The target was the pyocin activator protein PrtN from Comamonadaceae.

Target sequence: MSILTQMVLIEKHGLRVDLEGLAKILDTTPPNLRRRISEQTLQIPTYVDGGKRWADIRDVAEYLDARRAEARQMHAHGARGLEVV

Starting minibinder, 70 residues: SAQERELAELSNDRSLVETRIAELKVELAAAIKDGSKAAKKNARRVRTLIKAHRIVLGDVIRAYPAVQAQ

This is the structural model for those sequences.
Amino acid sequence: MSILTQMVLIEKHGLRVDLEGLAKILDTTPPNLRRRISEQTLQIPTYVDGGKRWADIRDVAEYLDARRAEARQMHAHGARGLEVV
Amino acid sequence: SAQERELAELSNDRSLVETRIAELKVELAAAIKDGSKAAKKNARRVRTLIKAHRIVLGDVIRAYPAVQAQ
Repeated sequence: MSILTQMVLIEKHGLRVDLEGLAKILDTTPPNLRRRISEQTLQIPTYVDGGKRWADIRDVAEYLDARRAEARQMHAHGARGLEVV
Repeated sequence: SAQERELAELSNDRSLVETRIAELKVELAAAIKDGSKAAKKNARRVRTLIKAHRIVLGDVIRAYPAVQAQ
């Protein structure tokens, strides 16, 4: 996990984000996030506090770093497997 | 070694977070000295950011024993 990713997100969002803030970071909508939470397909932990649903900004940073790593792995696999065309 | 590299990365991360906290403390002191309504709002924002960075700093510091025990 990159400390720089955490610091960038902290500067903009603080320690935690509600679903509206999370939707902005992920370029999606709060209804879509609620659906993914209900279906257990959101890979970011969330919790309820004070009548709102939140995500810890460190968990959001970890998710973004994991997606980057996954994308880099798939790109390397595709480049190596440039094969049947 | 992998342990030495990991400890160096933790030390670099610690330095980055500590430097940012120091910058925020300067900004906080300036906002307190200003004392205007806008400066008071900015002081609350800066205090929240300092708290957030201290939490991240704590994570970095707590990682040293685990790496050293390898």

All structures and changes in binding described here were computed, not measured.

The first mutant carried H53S, in the binder's second helix, and predicted binding was reduced. H53 had rested against the target's M7 and I10 and made a hydrogen bond to its E11. Serine only grazed M7, and a new contact between binder L16 and target I3 did not compensate. The small side chain probably left too much of this patch uncovered.

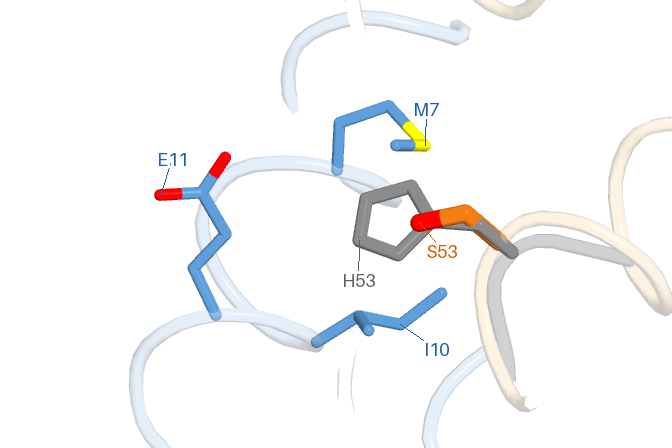
H53S beside target M7, I10 and E11, with the old side chain in gray, the new one in orange and the target's residues in blue. Throughout, dashed lines are the polar contacts of just the one model drawn; the description keeps to bonds found in a majority of the models.

With R20D, in the first helix, predicted affinity fell sharply. The arginine had lain against target M7 and formed a salt bridge with target E11. The mutant could not be placed reliably on the target, so its contacts were unknown, but a short, negative side chain would be expected to repel E11.

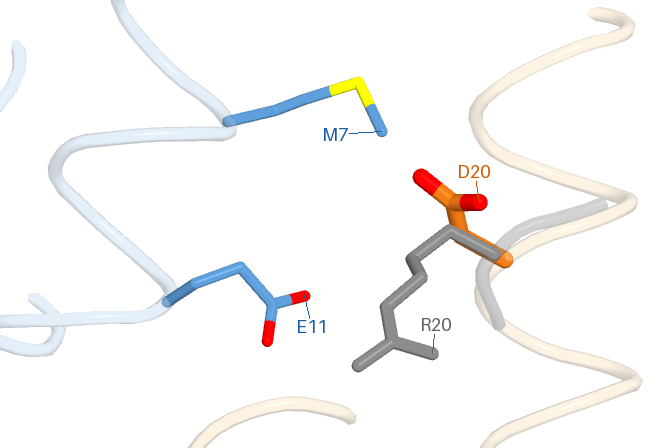
R20D near target M7 and E11, with the mutant laid onto the earlier design's pose.

H53Y improved the modelled interface. Tyrosine kept the histidine's contacts with target M7 and I10 and its hydrogen bond to target E11, while adding packing against E11 and a hydrogen bond to the M7 backbone. The larger ring plausibly covered this stretch of helix better, although binder I55 loosened its contact with target L15. This mutant became the best design so far, and Y53 was carried forward.

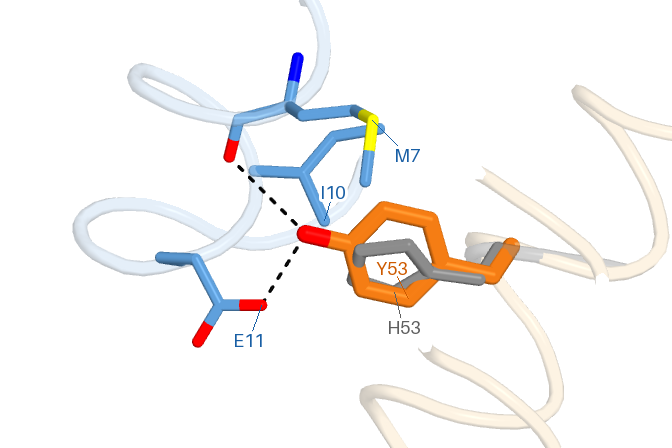
H53Y with target M7, I10 and E11.

A mutant combining L49R and D59Y, both in the second helix, was predicted to bind much worse than the best design so far. Like the leucine, R49 touched target I10 and E11, and it also reached G14 and hydrogen-bonded to the target backbone at I10, E11 and K12. Y59, however, lost the aspartate's salt bridge with target R58 and found no lasting partner. That loss may have outweighed the new bonds, though either mutation could have been responsible.

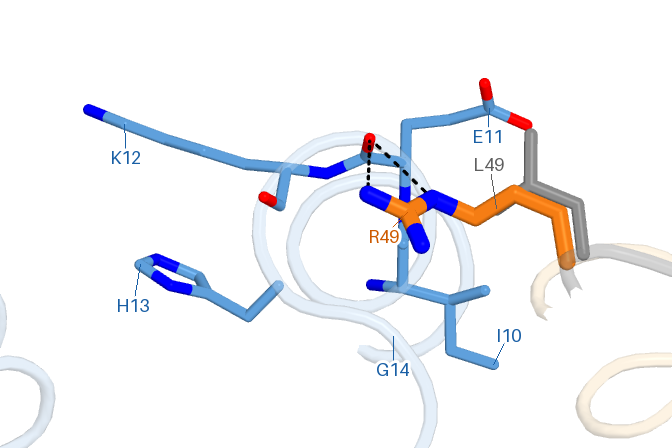
L49R alongside the target segment from I10 to G14.

The modelled interface deteriorated with I55Q. In the best design so far, this second-helix isoleucine only brushed target L15 and R58, whereas glutamine settled against both and hydrogen-bonded to R58. These added contacts did not explain the result.

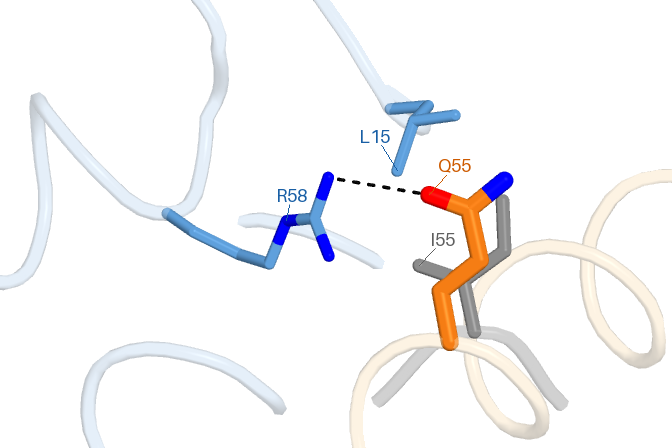
I55Q with target L15 and R58.

V46A and T48S were made together in the second helix, and predicted affinity rose. Neither position held a lasting contact with the target, before or after. Nearby, though, binder R45 gained a salt bridge with target E11 and a hydrogen bond to its backbone. The smaller side chains may have helped indirectly by letting the helix settle differently, but neither could be credited alone. Both joined H53Y in the best design so far, the basis for the mutants that followed.

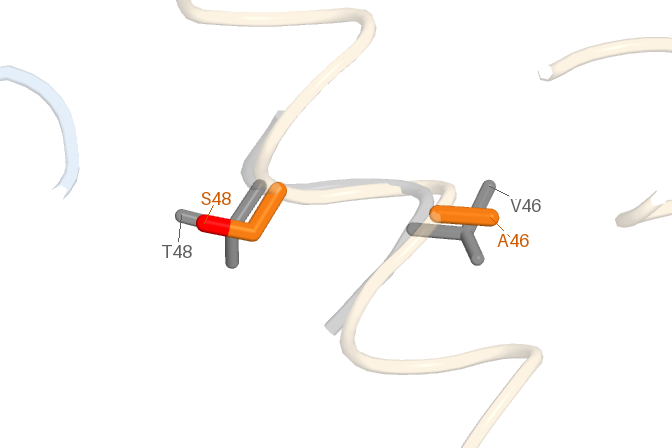
V46A and T48S, with no target residue close enough to be drawn.

Pairing R20M in the first helix with V60I in the second greatly reduced predicted binding. Methionine still lay against target M7 but could not form the salt bridge with target E11. Binder Y53 also lost its contacts with E11, and binder R45 its hydrogen bond to that residue's backbone, while binder I55 regained target L15. Position 60 skimmed target I3 either way, so the disruption around E11 seemed the likelier cause.

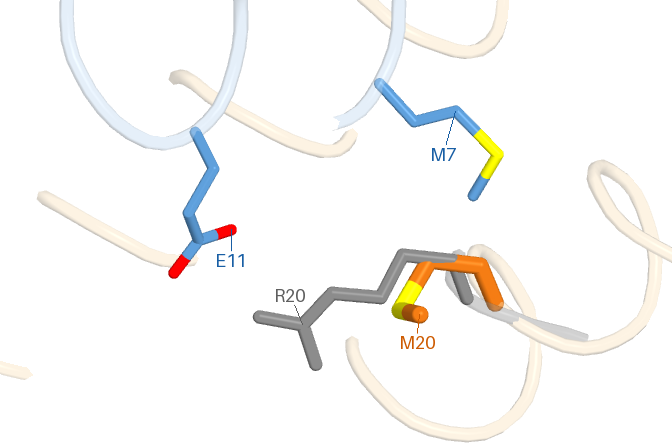
R20M next to target M7 and E11.

With R45K and A52L, both in the second helix, the modelled interface deteriorated markedly. Lysine kept the positive charge but hardly reached target E11, losing both the salt bridge and the backbone hydrogen bond. Leucine extended the alanine's contact with target L15 to I10 and G14, and binder L16 picked up target L4. The weaker hold on E11, crowding at position 52, or both could have accounted for the outcome.

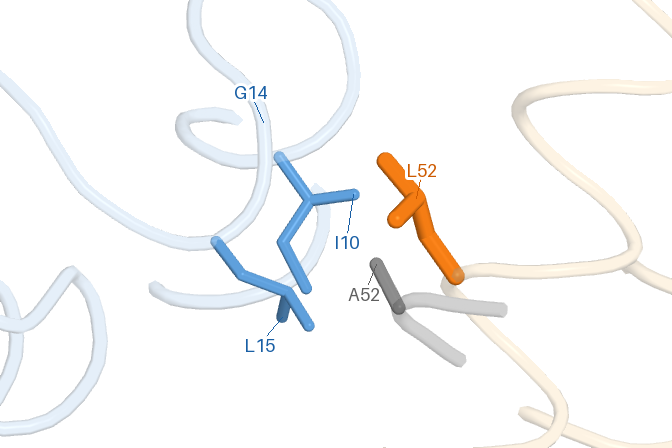
A52L among target I10, G14 and L15.

Predicted affinity fell steeply for the first-helix pair D13V and L16S. D13 had sat against target I3, and L16 had lightly touched target I3, L4 and M7. No dependable arrangement of the complex emerged for the mutant, leaving no contacts to explain the fall or to separate the two mutations.

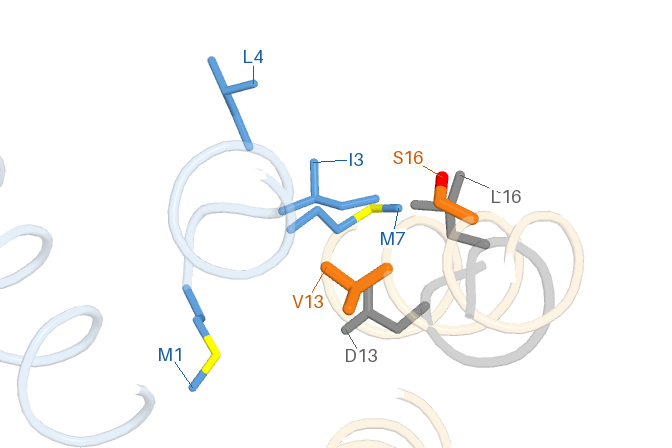
D13V and L16S with target M1, I3, L4 and M7.

The mutant bearing Y53W and D59S was predicted to bind far worse. Tryptophan retained contact with target M7 and I10 and a hydrogen bond to E11, but lost the tyrosine's packing against E11 and its bond to the M7 backbone. Serine replaced the salt bridge to target R58 with a hydrogen bond. An oversized ring and the missing charge were both plausible causes.

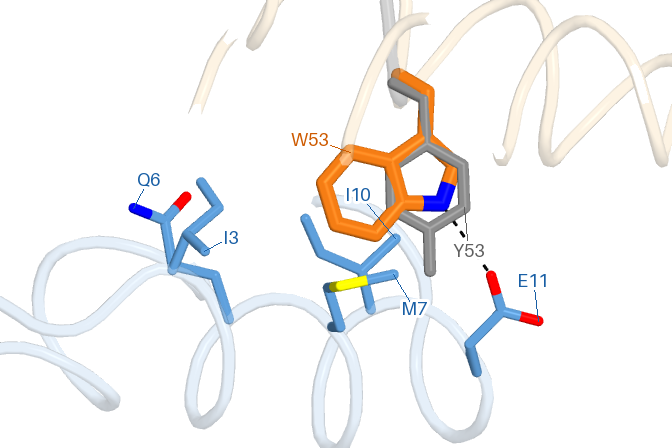
Y53W with target I3, Q6, M7, I10 and E11.

L49H reduced predicted binding. Leucine had spanned target I10 and E11, whereas histidine held only E11. Binder A52 made contact with I10 instead, but binder R45 lost its salt bridge to E11. A polar ring was probably a poorer partner than leucine for the nonpolar side chain of I10.

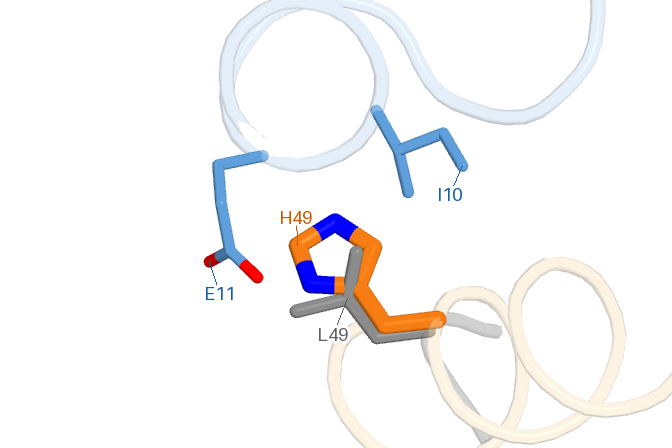
L49H beside target I10 and E11.

When Y53M was combined with D59S, predicted affinity fell a long way. Methionine still covered target M7, I10 and E11, without the tyrosine's hydrogen bonds, and binder L16 gained contact with target L4. S59 again offered target R58 a hydrogen bond in place of a salt bridge. The recurrence pointed to the charge at position 59, though losing the rigid ring at 53 could also have mattered.

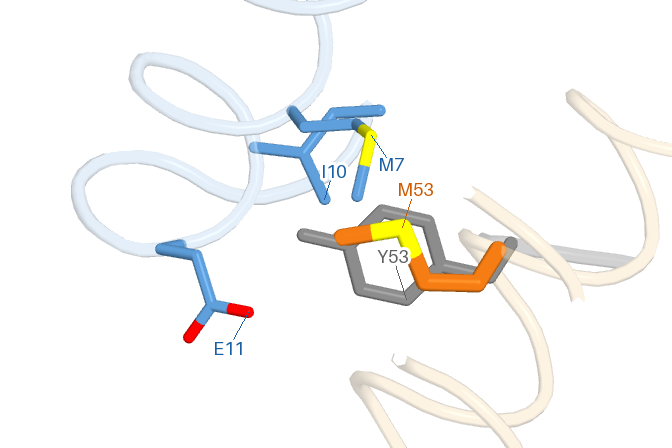
Y53M against target M7, I10 and E11.

The L49S mutant was predicted to bind worse. Serine scarcely reached target I10 and E11, which leucine had covered, and binder R45 lost both of its bonds to E11. New contacts from binder A52 to target I10 and from binder I55 to target L15 did not make up the difference. Together with L49H, this suggested that leucine both supplied nonpolar packing and helped position R45.

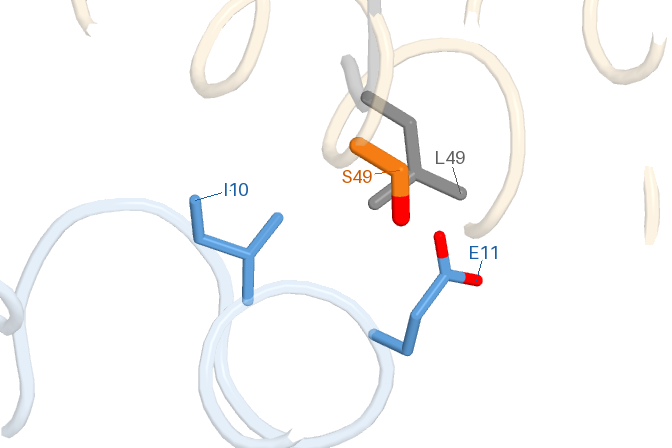
L49S near target I10 and E11.

Predicted binding was reduced by D13K. Lysine preserved the aspartate's contact with target I3 and added a hydrogen bond to the backbone of target M1, so the contacts gave no clear reason. A negative charge might simply have been better suited to the region near the target's amino terminus.

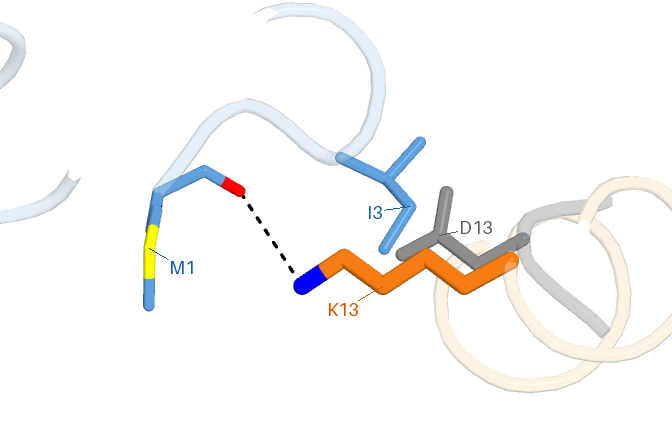
D13K with target M1 and I3.

The second-helix mutations V56L and D59Q made the modelled interface deteriorate. Valine had made only glancing contact with target I3, Q6, I10 and R58, and leucine pressed more closely on the first three. Glutamine hydrogen-bonded to R58 but lacked the charge for a salt bridge, and binder Y53 no longer leaned on target E11. The effects of added bulk and lost charge could not be separated.

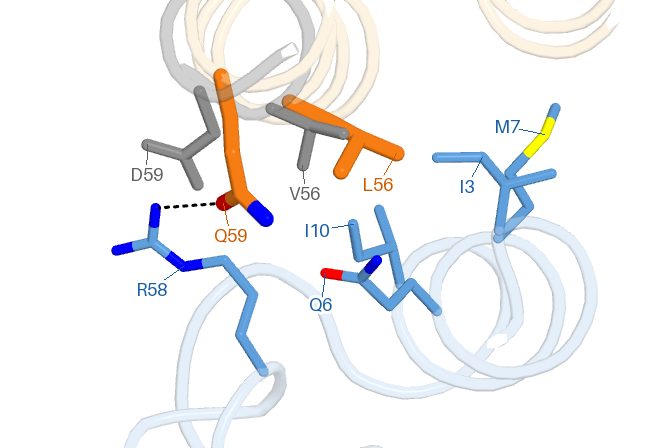
V56L and D59Q with target I3, Q6, M7, I10 and R58.

Y53F left predicted binding essentially unchanged. Phenylalanine covered target M7, I10 and E11 as tyrosine had, but made neither hydrogen bond, while binder V56 drew closer to target I3. This implied that the ring mattered more than the hydroxyl group. The best design so far kept Y53.

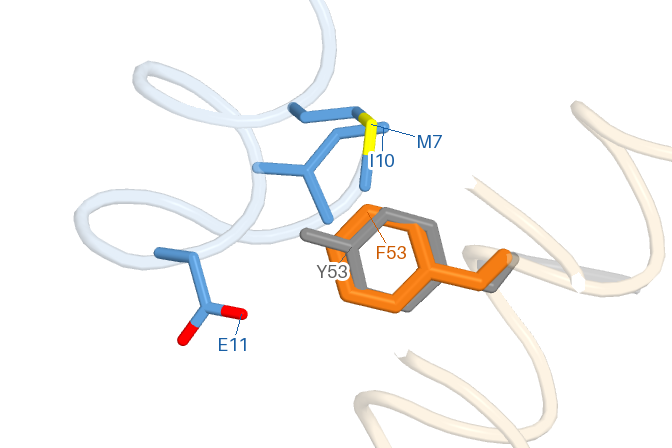
Y53F beside target M7, I10 and E11.

With L16R, in the first helix, predicted affinity stayed about the same. Arginine exchanged the leucine's faint contacts with target I3, L4 and M7 for a firmer one with L4, and binder V56 again closed on target I3. Position 16 appeared peripheral enough to accept a long, charged side chain. The mutation was not carried forward.

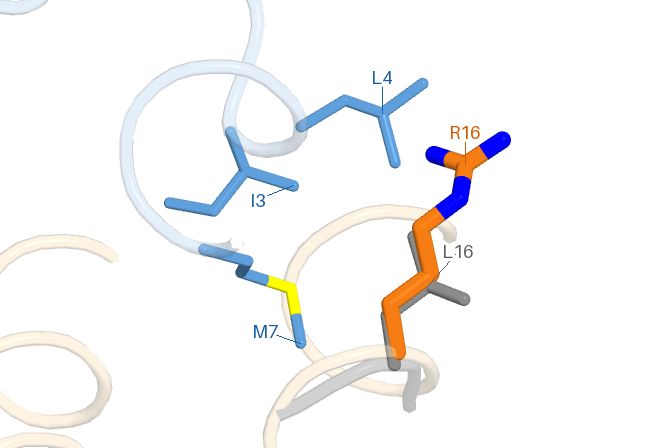
L16R with target I3, L4 and M7.

V56M caused a large fall in predicted affinity. Methionine lay firmly against target I3, Q6 and I10, which valine had only grazed, so lost packing on these residues was not the explanation. The longer side chain may have been too large for the space between the helices, a reading also consistent with the mutant containing V56L.

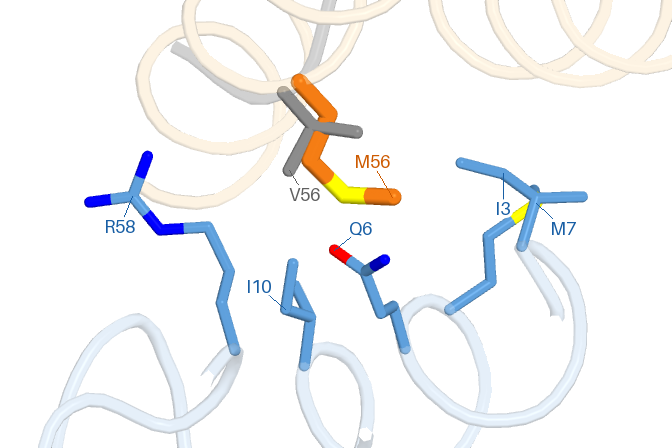
V56M among target I3, Q6, M7, I10 and R58.

With D13L and V60Q together, the modelled interface deteriorated severely. L13 kept the contact with target I3 and added L4, Q60 sat closer to I3 than valine had, and binder V17 gained target M7. Binder Y53, however, lost its packing against target E11. The contacts explained little, although this was another setback for a mutant lacking D13.

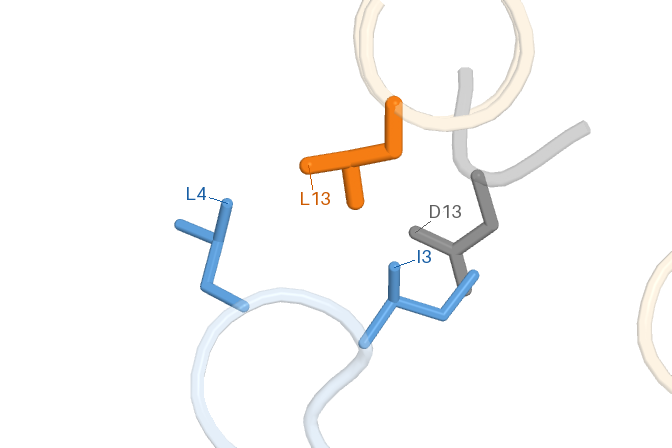
D13L next to target I3 and L4.

The best design overall carried V46A, T48S and H53Y. It was predicted to bind far better than the starting design, and its interface was modelled with confidence.

Final sequence: SAQERELAELSNDRSLVETRIAELKVELAAAIKDGSKAAKKNARRARSLIKAYRIVLGDVIRAYPAVQAQ

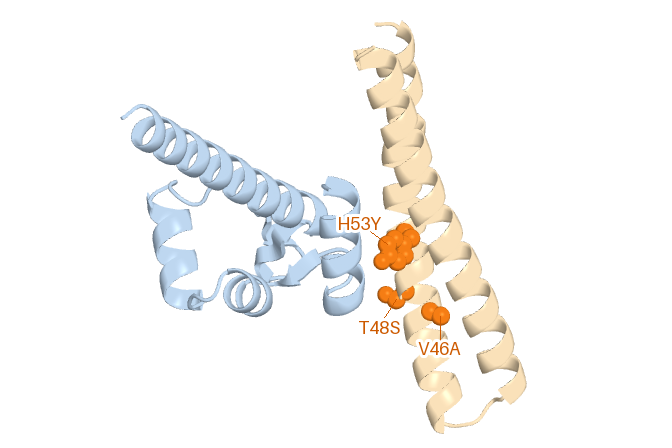
The whole final complex, with the target in pale blue, the binder in pale orange and the side chains that differ from the start as orange spheres.

The predictions favored a binder that covered the target's nonpolar I3, M7, I10 and L15 and met its E11 and R58 with opposite charges. At the center, binder position 53 did best with a six-membered aromatic ring, tyrosine or phenylalanine, lying over target M7, I10 and E11, with leucine beside it at 49. Arginines at binder positions 20 and 45 paired with target E11, and aspartate at 59 paired with target R58, although the evidence for 45 and 59 came from double mutants. Binder D13 and V17 covered target I3, and binder A52 covered target L15. Alanine at 46 and serine at 48 were favored as a pair, without steady target contacts of their own.

The changes to avoid, by the same predictions, were removing any of those salt bridges, replacing binder D13, putting a polar residue at 49 or serine at 53, and lengthening the valine at 56. Glutamine at 55 was also disfavored. Extra contacts alone were a poor guide, since several mutants that touched more of the target were predicted to bind worse.